Review of a nanobody designed against a Methanococcoides DUF835 protein

The starting design was a 121-residue nanobody (VHH) set against a DUF835 domain-containing protein from Methanococcoides sp. All structures here were generated by modelling, and every effect on binding was predicted from those models rather than measured.

Target sequence: MVKQVRPGLCITRENPAKIRSKYNITKTPIVWLTKAKGSECPSVDPAELFKLHPTIDNFIKKVDDGIVLIDSLEYLILENDLRSVIKFMEQTNDSIMASDSRLILQIDPLIFDTKDHHLLKRWMRSLTEEDNYNV

Starting nanobody: QVQLVESGGGLVQAGDSLRLSCAASGLTSSFYAMGWFRQAPGREREFVASIWWSGVTDYGTDSVKGRFAISRDNAKNTMYLQMNSLKPEDTAVYYCAAAVFDSGSNRYQYWGQGTQVTVSS

Backbone model:
Amino acid sequence: MVKQVRPGLCITRENPAKIRSKYNITKTPIVWLTKAKGSECPSVDPAELFKLHPTIDNFIKKVDDGIVLIDSLEYLILENDLRSVIKFMEQTNDSIMASDSRLILQIDPLIFDTKDHHLLKRWMRSLTEEDNYNV
Amino acid sequence: QVQLVESGGGLVQAGDSLRLSCAASGLTSSFYAMGWFRQAPGREREFVASIWWSGVTDYGTDSVKGRFAISRDNAKNTMYLQMNSLKPEDTAVYYCAAAVFDSGSNRYQYWGQGTQVTVSS
Repeated sequence: MVKQVRPGLCITRENPAKIRSKYNITKTPIVWLTKAKGSECPSVDPAELFKLHPTIDNFIKKVDDGIVLIDSLEYLILENDLRSVIKFMEQTNDSIMASDSRLILQIDPLIFDTKDHHLLKRWMRSLTEEDNYNV
Repeated sequence: QVQLVESGGGLVQAGDSLRLSCAASGLTSSFYAMGWFRQAPGREREFVASIWWSGVTDYGTDSVKGRFAISRDNAKNTMYLQMNSLKPEDTAVYYCAAAVFDSGSNRYQYWGQGTQVTVSS
């Protein structure tokens, strides 16, 4: 009998060393969202959503049964207009739905206190079965 | 085991072009990102450009954008840095580096030995 472990991908504004310590993860790749150009870790500018989606999509196609954690959706909303973030989330969900992968979203609940962000909620429906992370 | 070997450096004049190559051996299909870094004497190593497993590229400073282009040939397991309109300020040792998926780290773990680029005025 063999235990199945799903490959993970984490997208976060947190420094990768902090996130690995916080969640006690060692091998999960982390896409670090920062405007700073670091020399030690690969990173993506949060305003460049067009780079982020292909990175997620290619991970999903490579592993098929992965788990993608987006742990700072409010940061993406801060750095982009809402419609661009919704399009990014639709593209990501399409990739998830075409695979055996799962998507976990962590978002500051205060973001939902505004009417302008209620449209975002409908794209988050796919997370109900696989929310394995507490933040 | 991943090994990285740079080539293509040399002495050129301002305004010239060079193309650096980084030949990778080992499990390149598992790379997370590959990149070019440079270090001038007495300075800290700085990020020049990266290419991700998705094909997405990124560049360090505005002075590098539009002059340098990173690319990868998967069939040859080789990454390239095309450097155009070279300036004396580009003089440095250029290193290629790789970060791999299953390393337990987000850092670039594998580094080449470096290739010298010297741009004279």

Residues are numbered sequentially along each chain, without an antibody numbering scheme. All three CDR loops met the target. From CDR1, Tyr32 lay against the target's Pro29 and Pro42. From CDR2, Trp52 covered the target's Val31 and Pro42 to Val44, Trp53 and its neighbours rested on the helical stretch from Lys51 to Phe59, and Asp58 paired with Lys37 and Lys51. CDR3 ran from the target's Pro16 and Arg20 past Pro29 to the loop holding Glu40, Cys41 and Pro42. Each mutant was made from, and compared with, the best design up to that point, called the working design.

Following D102V in CDR3, the binder was predicted to hold the target far less tightly. Asp102 had only grazed the target's Lys27, and the valine mutant could not be placed on the target reliably. So light a contact does not explain the loss. The aspartate may have supported the loop's shape or offered a favourable charge near the lysine.

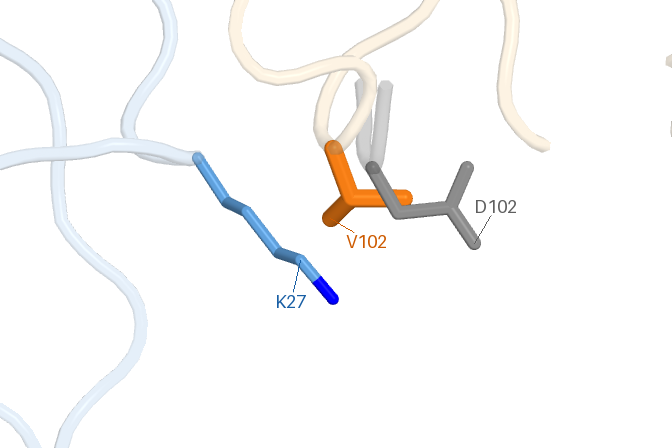
D102V near the target's Lys27, with the old side chain in gray, the new one in orange and target residues in blue. Throughout, dashed lines are the polar contacts of just the one model drawn; the discussion ignores those that don't recur across predictions.

With N106L, also in CDR3, predicted affinity worsened sharply. Asn106 had rested against the target's Pro16 and Ile30 while hydrogen-bonding to Arg20 and to the Ile30 backbone. The mutant had no dependable modelled position. Leucine is close to asparagine in size but its side chain cannot form hydrogen bonds, which suggests that the site needed polar atoms.

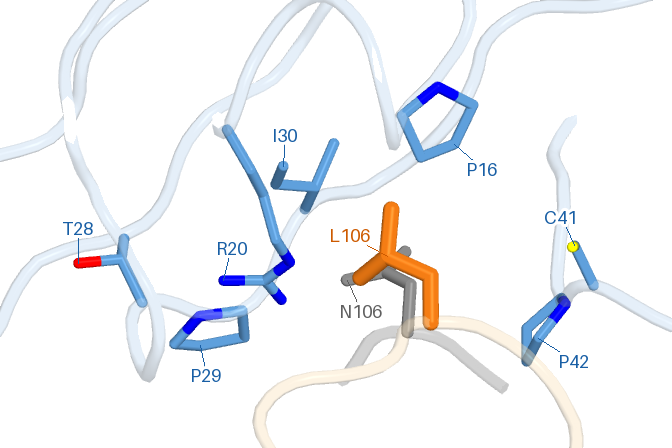
N106L among target residues including Pro16, Arg20 and Ile30.

The edit A99I enlarged a side chain at the base of CDR3, and computed affinity rose. Ala99 had hardly reached the target's Pro42, whereas isoleucine sat against its ring, probably filling spare room with nonpolar surface. Elsewhere, the binder's Gly104 gained a backbone-to-backbone hydrogen bond with the target's Thr26, and Asn106 lost its close fit against Ile30. This mutant became the working design.

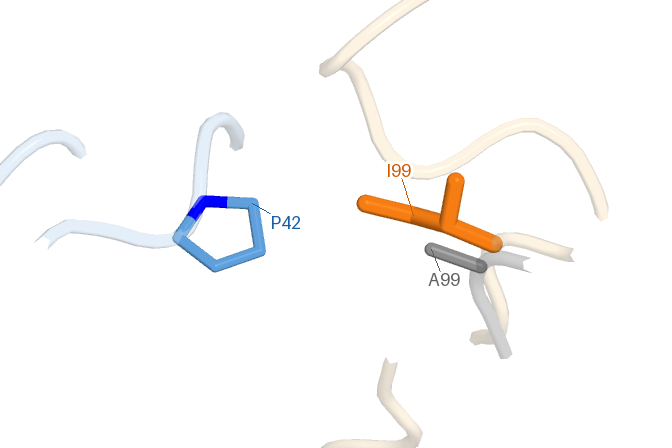
A99I beside the target's Pro42.

After N106A, the binder bound much more weakly in the model. Alanine still touched the target's Pro16, but the hydrogen bonds to Arg20 and the Ile30 backbone were gone. As with leucine, the missing amide was the likely cause, and contact with the proline did not make up for it.

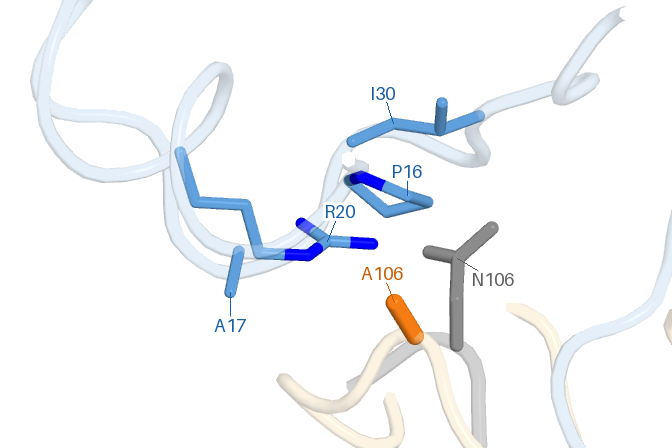
N106A with the target's Pro16, Ala17, Arg20 and Ile30.

Introducing R107I into CDR3 left predicted affinity about the same. Arg107 had lain along the target's Cys41, while isoleucine only brushed Glu40. Neither the positive charge nor the cysteine contact appeared to contribute much, and the working design kept its arginine.

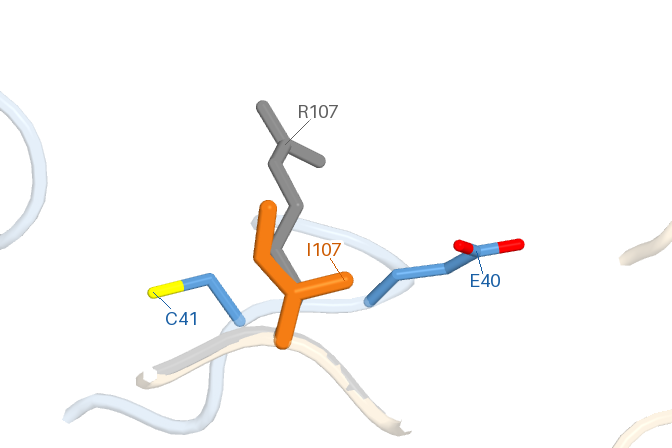
R107I next to the target's Glu40 and Cys41.

With Y32A in CDR1, the binder was expected to bind far less tightly. Tyr32 had set its ring against the target's Pro29 and Pro42 and made a hydrogen bond to the Ile30 backbone. With alanine, the model found no trustworthy arrangement of the pair. Aromatic rings fit well against prolines, but the edit removed ring and hydroxyl together, so their separate contributions remained unknown.

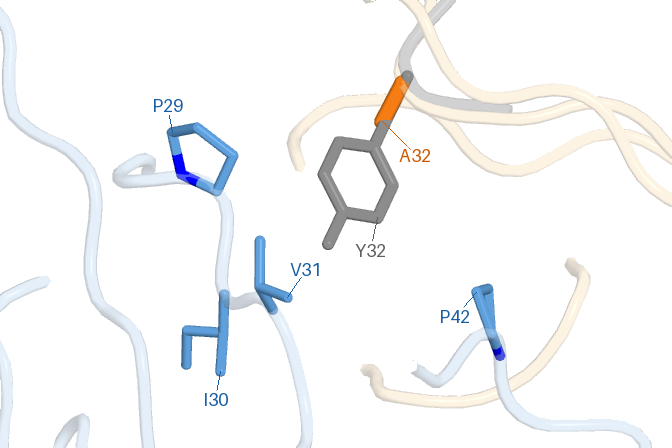
Y32A with the target's Pro29, Ile30, Val31 and Pro42.

Computed affinity was roughly maintained with R107L. Leucine lay against the target's Cys41 as arginine had, presumably standing in for the nonpolar part of the longer side chain. Since isoleucine had scarcely touched the target and fared similarly, this position seemed undemanding about side-chain contact. The edit was not carried forward.

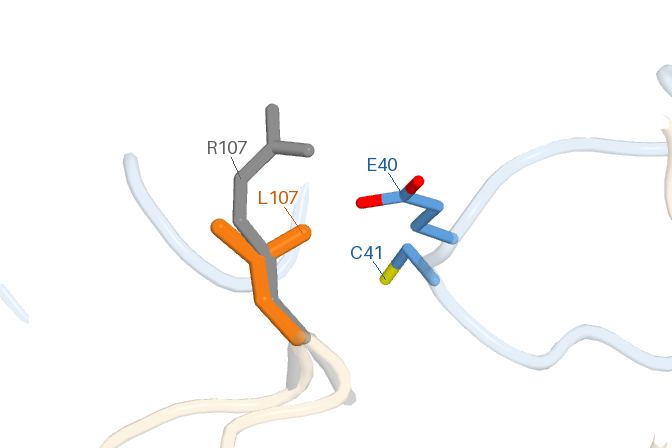
R107L next to the target's Glu40 and Cys41.

The edit S30G removed a small side chain from CDR1, and predicted affinity held about steady. Ser30 had made only glancing contact with the target's Lys62, and glycine made no lasting contact at all. The serine apparently added little at this edge of the interface, and the working design was unchanged.

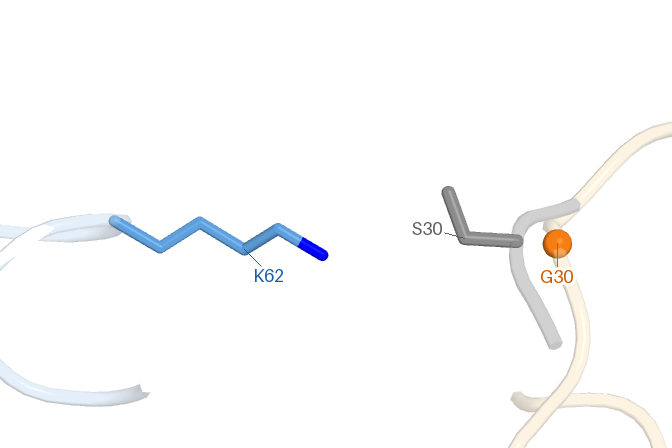
S30G near the target's Lys62.

Following D58E in CDR2, modelled binding was weaker. The binder's Asp58 had formed salt bridges with the target's Lys37 and Lys51, close to the like-charged Glu48. Glutamate kept all of these relationships and also pressed against Lys51, so the contacts alone do not account for the decline. The longer, more flexible side chain may have fitted this cluster of charges less comfortably.

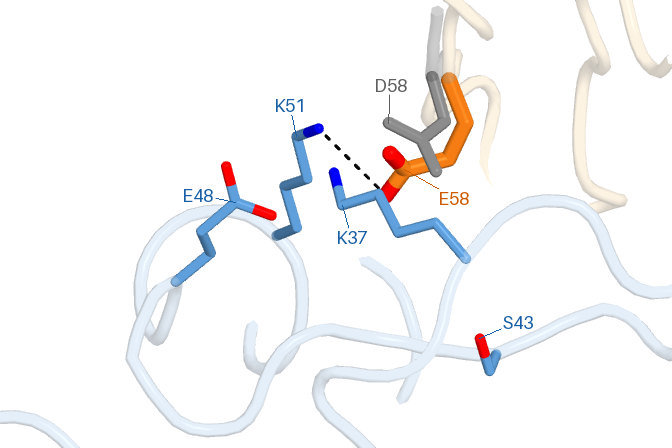
D58E among the target's Lys37, Ser43, Glu48 and Lys51.

Introducing N106G greatly decreased predicted affinity. Glycine offered nothing to replace the asparagine's contact with the target's Pro16 or its hydrogen bonds to Arg20 and Ile30, and the mutant's placement was uncertain. Added backbone freedom may have contributed, but the lost amide was what it shared with the leucine and alanine mutants.

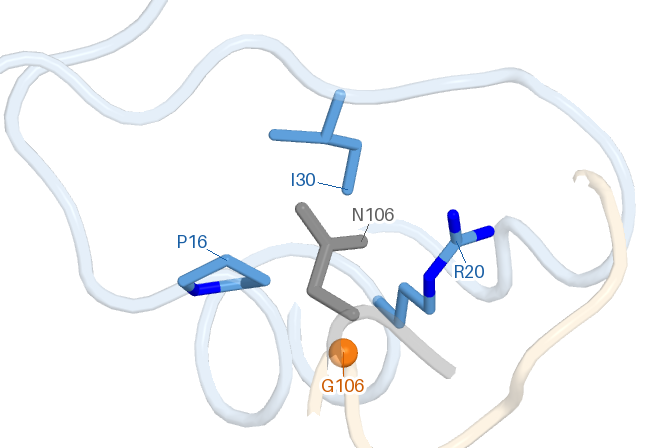
N106G with the target's Pro16, Arg20 and Ile30.

After Y108G in CDR3, the binder was predicted to bind much less tightly. Tyr108 had rested on the target's Glu40 and Pro42, and its backbone had hydrogen-bonded to that of Glu40. No reliable complex emerged for the mutant. Glycine can make the same backbone bond in principle, so the ring probably mattered, both for covering the target's loop and for steadying CDR3 beside it.

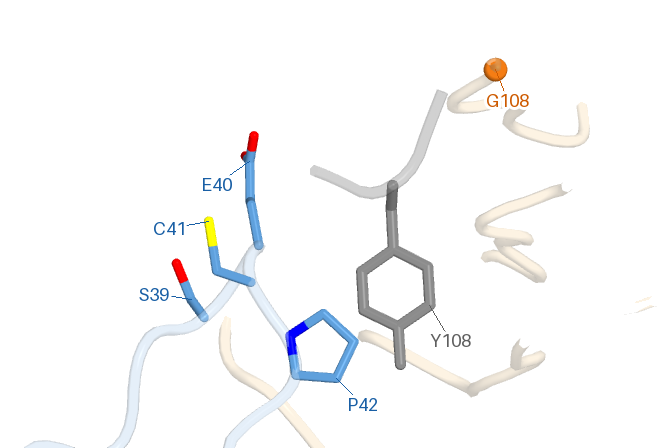
Y108G, laid onto the earlier design's pose, beside the target's Ser39, Glu40, Cys41 and Pro42.

With I99L, computed affinity improved. Leucine sat against the target's Pro42 just as isoleucine had, so the contacts did not distinguish them. The two are equal in size, but leucine branches one carbon farther from the backbone, which may have suited the space beside the proline better. This mutant became the working design.

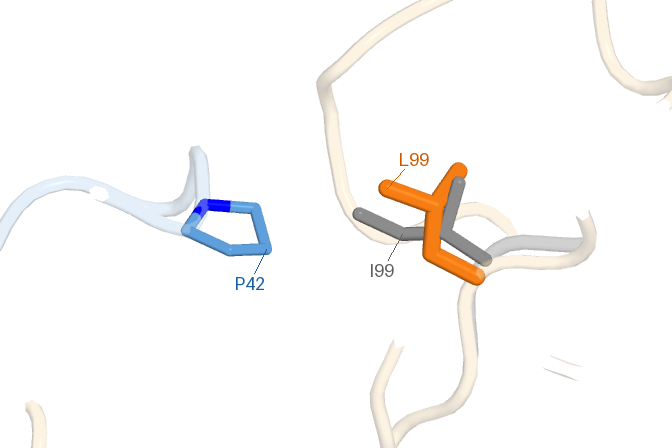
I99L beside the target's Pro42.

The edit W53S shrank a CDR2 side chain, and predicted affinity fell steeply. In the working design, Trp53 lay across the target's Leu9, Thr55 and Asn58 and hydrogen-bonded to Asn58. Serine kept only a hydrogen bond to Asn58. Around it, the binder's Tyr32 lost Pro42, Trp52 lost Val31, and Ser54 lost its hydrogen bond to Thr55. New contacts from Trp52 to Thr55, Ser54 to Pro54 and Phe101 to Lys62 did not compensate. The broad indole ring seemed to help seat the surrounding residues as well as cover the helix.

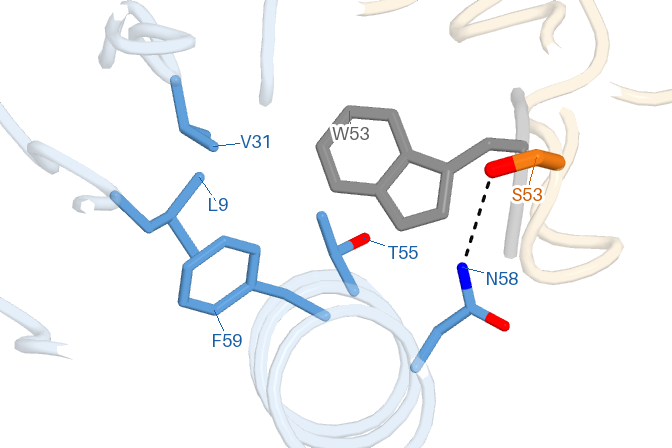
W53S with the target's Leu9, Val31, Thr55, Asn58 and Phe59.

Following G104H in CDR3, the binder bound more weakly in the prediction. Histidine leaned on the target's Lys27, but the backbone hydrogen bond between Gly104 and the target's Thr26 disappeared. Glycine allows close approaches and backbone angles that other residues resist, and the bond may have depended on that freedom.

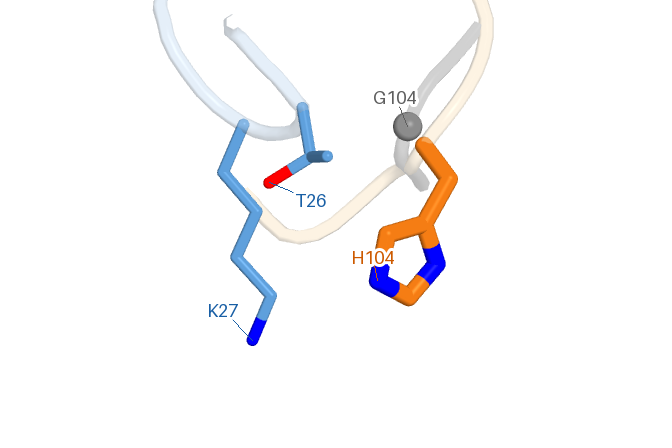
G104H near the target's Thr26 and Lys27.

Introducing D58Y lowered computed affinity by a wide margin. The salt bridges to the target's Lys37 and Lys51 were lost, and tyrosine only skimmed Asp45, Glu48 and Lys51. The binder's Trp53 also exchanged its hydrogen bond to Asn58 for one to the Thr55 backbone. Removing the like charge near Glu48 was evidently poor compensation. Taken with the milder loss for glutamate, this suggested that both negative charge and short length mattered.

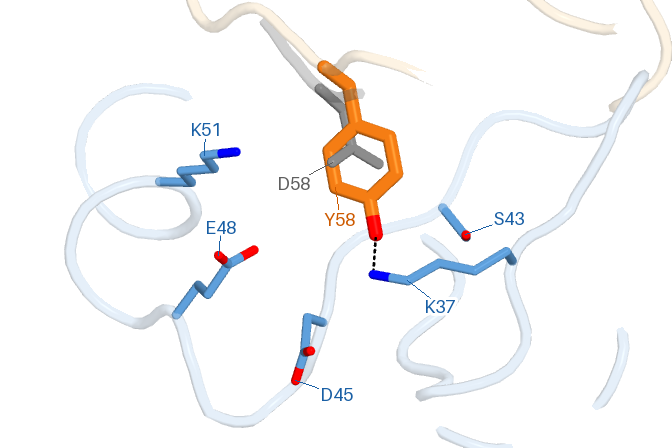
D58Y among the target's Lys37, Ser43, Asp45, Glu48 and Lys51.

With N106D, the binder was expected to bind less tightly. Aspartate kept the contact with the target's Pro16, lay against Arg20 and formed a salt bridge with it, but lost the hydrogen bond to the Ile30 backbone. The binder's Gly104 also lost its bond to Thr26, while Arg107 gained a close fit against Glu40. Aspartate can accept hydrogen bonds but lacks asparagine's donor group. Retaining a partner for Arg20 may explain why it suffered less than leucine, alanine or glycine.

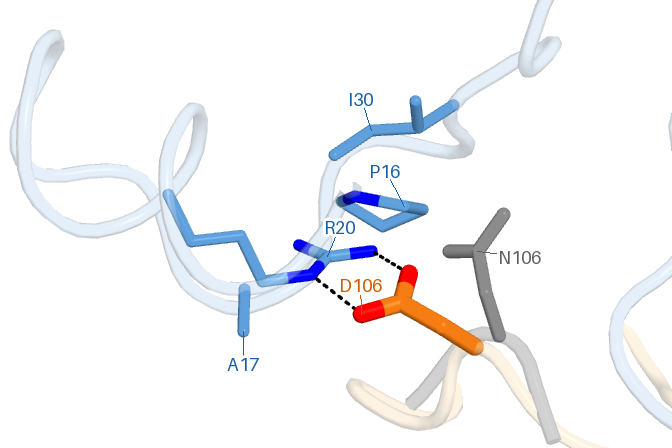
N106D with the target's Pro16, Ala17, Arg20 and Ile30.

Predicted affinity worsened greatly with F101Y in CDR3. Tyrosine rested on the target's Pro29 just as phenylalanine had, and the only contact lost was between the binder's Tyr32 and the target's Pro42. That hardly explains so large an effect. The added hydroxyl may have been crowded or left without a partner, disturbing the fit around the prolines.

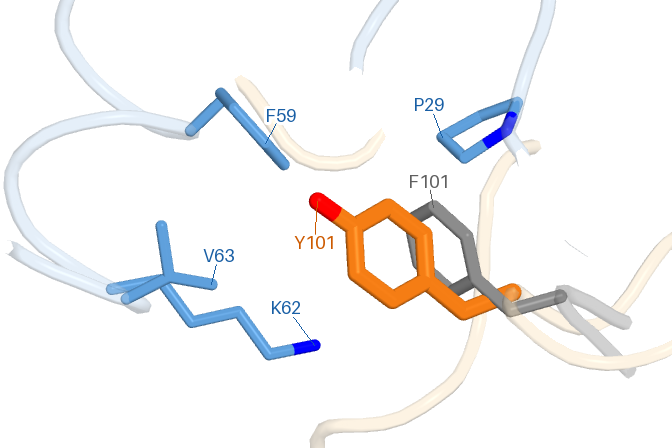
F101Y with the target's Pro29, Phe59, Lys62 and Val63.

The edit R107P placed a proline in CDR3, and computed affinity fell a long way. In this working design, Arg107 formed a salt bridge with the target's Glu40 and lay along Cys41, both of which proline scarcely reached. The binder's Tyr32 lost its hold on Pro29, Pro42 and the Ile30 backbone, while Phe31 moved onto the target's Phe59, Lys62 and Val63, suggesting a shift of the whole binder. Because isoleucine and leucine had been tolerated earlier, proline's constraint on the backbone was a likelier cause than the lost charge.

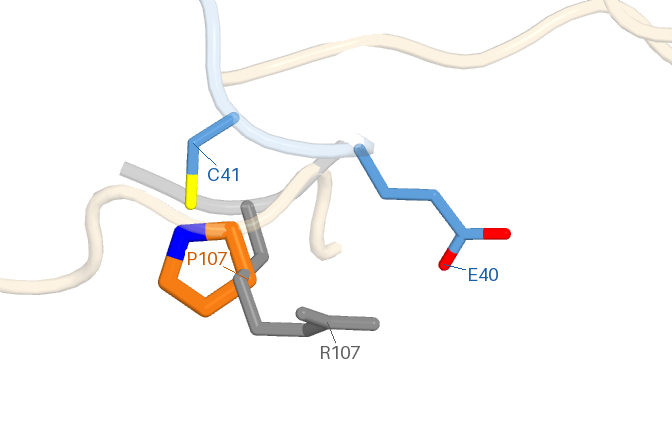
R107P next to the target's Glu40 and Cys41.

The best design overall differed from the start only by A99L, reached through A99I and then I99L. It was predicted to bind far better than the starting nanobody, with moderate confidence in the modelled interface. Its framework also took part, with Phe37 and Trp111 against the target's Glu40, Arg45 in a salt bridge with that glutamate, and Phe47 against Gly38. None of these framework positions was varied.

Final nanobody: QVQLVESGGGLVQAGDSLRLSCAASGLTSSFYAMGWFRQAPGREREFVASIWWSGVTDYGTDSVKGRFAISRDNAKNTMYLQMNSLKPEDTAVYYCAALVFDSGSNRYQYWGQGTQVTVSS

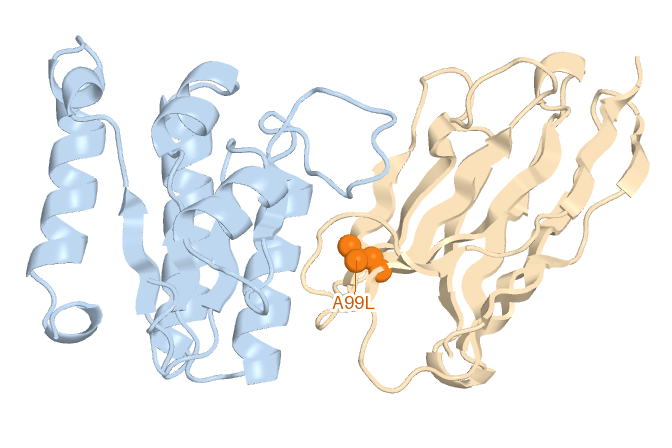
The whole final complex, with the target in pale blue, the binder in pale orange and the side chain that differs from the start as orange spheres.

On this target, the predictions favoured close aromatic and aliphatic cover of Pro42 and Pro29. That meant leucine at binder position 99, ahead of isoleucine and then alanine, with tyrosines at 32 and 108 and phenylalanine at 101. They also favoured a broad tryptophan at 53 over the target's Leu9, Thr55 and Asn58. Around that centre, they preferred small, specific polar partners: asparagine at 106 for the target's Arg20 and Ile30 backbone, aspartate at 58 for Lys37 and Lys51, and glycine at 104 for the Thr26 backbone. Aspartate at 102 was also preferred to valine despite its faint contact.

The binder's positions 30 and 107 offered some latitude, provided 107 was not proline. The predictions argued against stripping the tested aromatic rings, replacing the amide at 106, lengthening or neutralising the acid at 58, adding bulk at 104, or adding a hydroxyl at 101.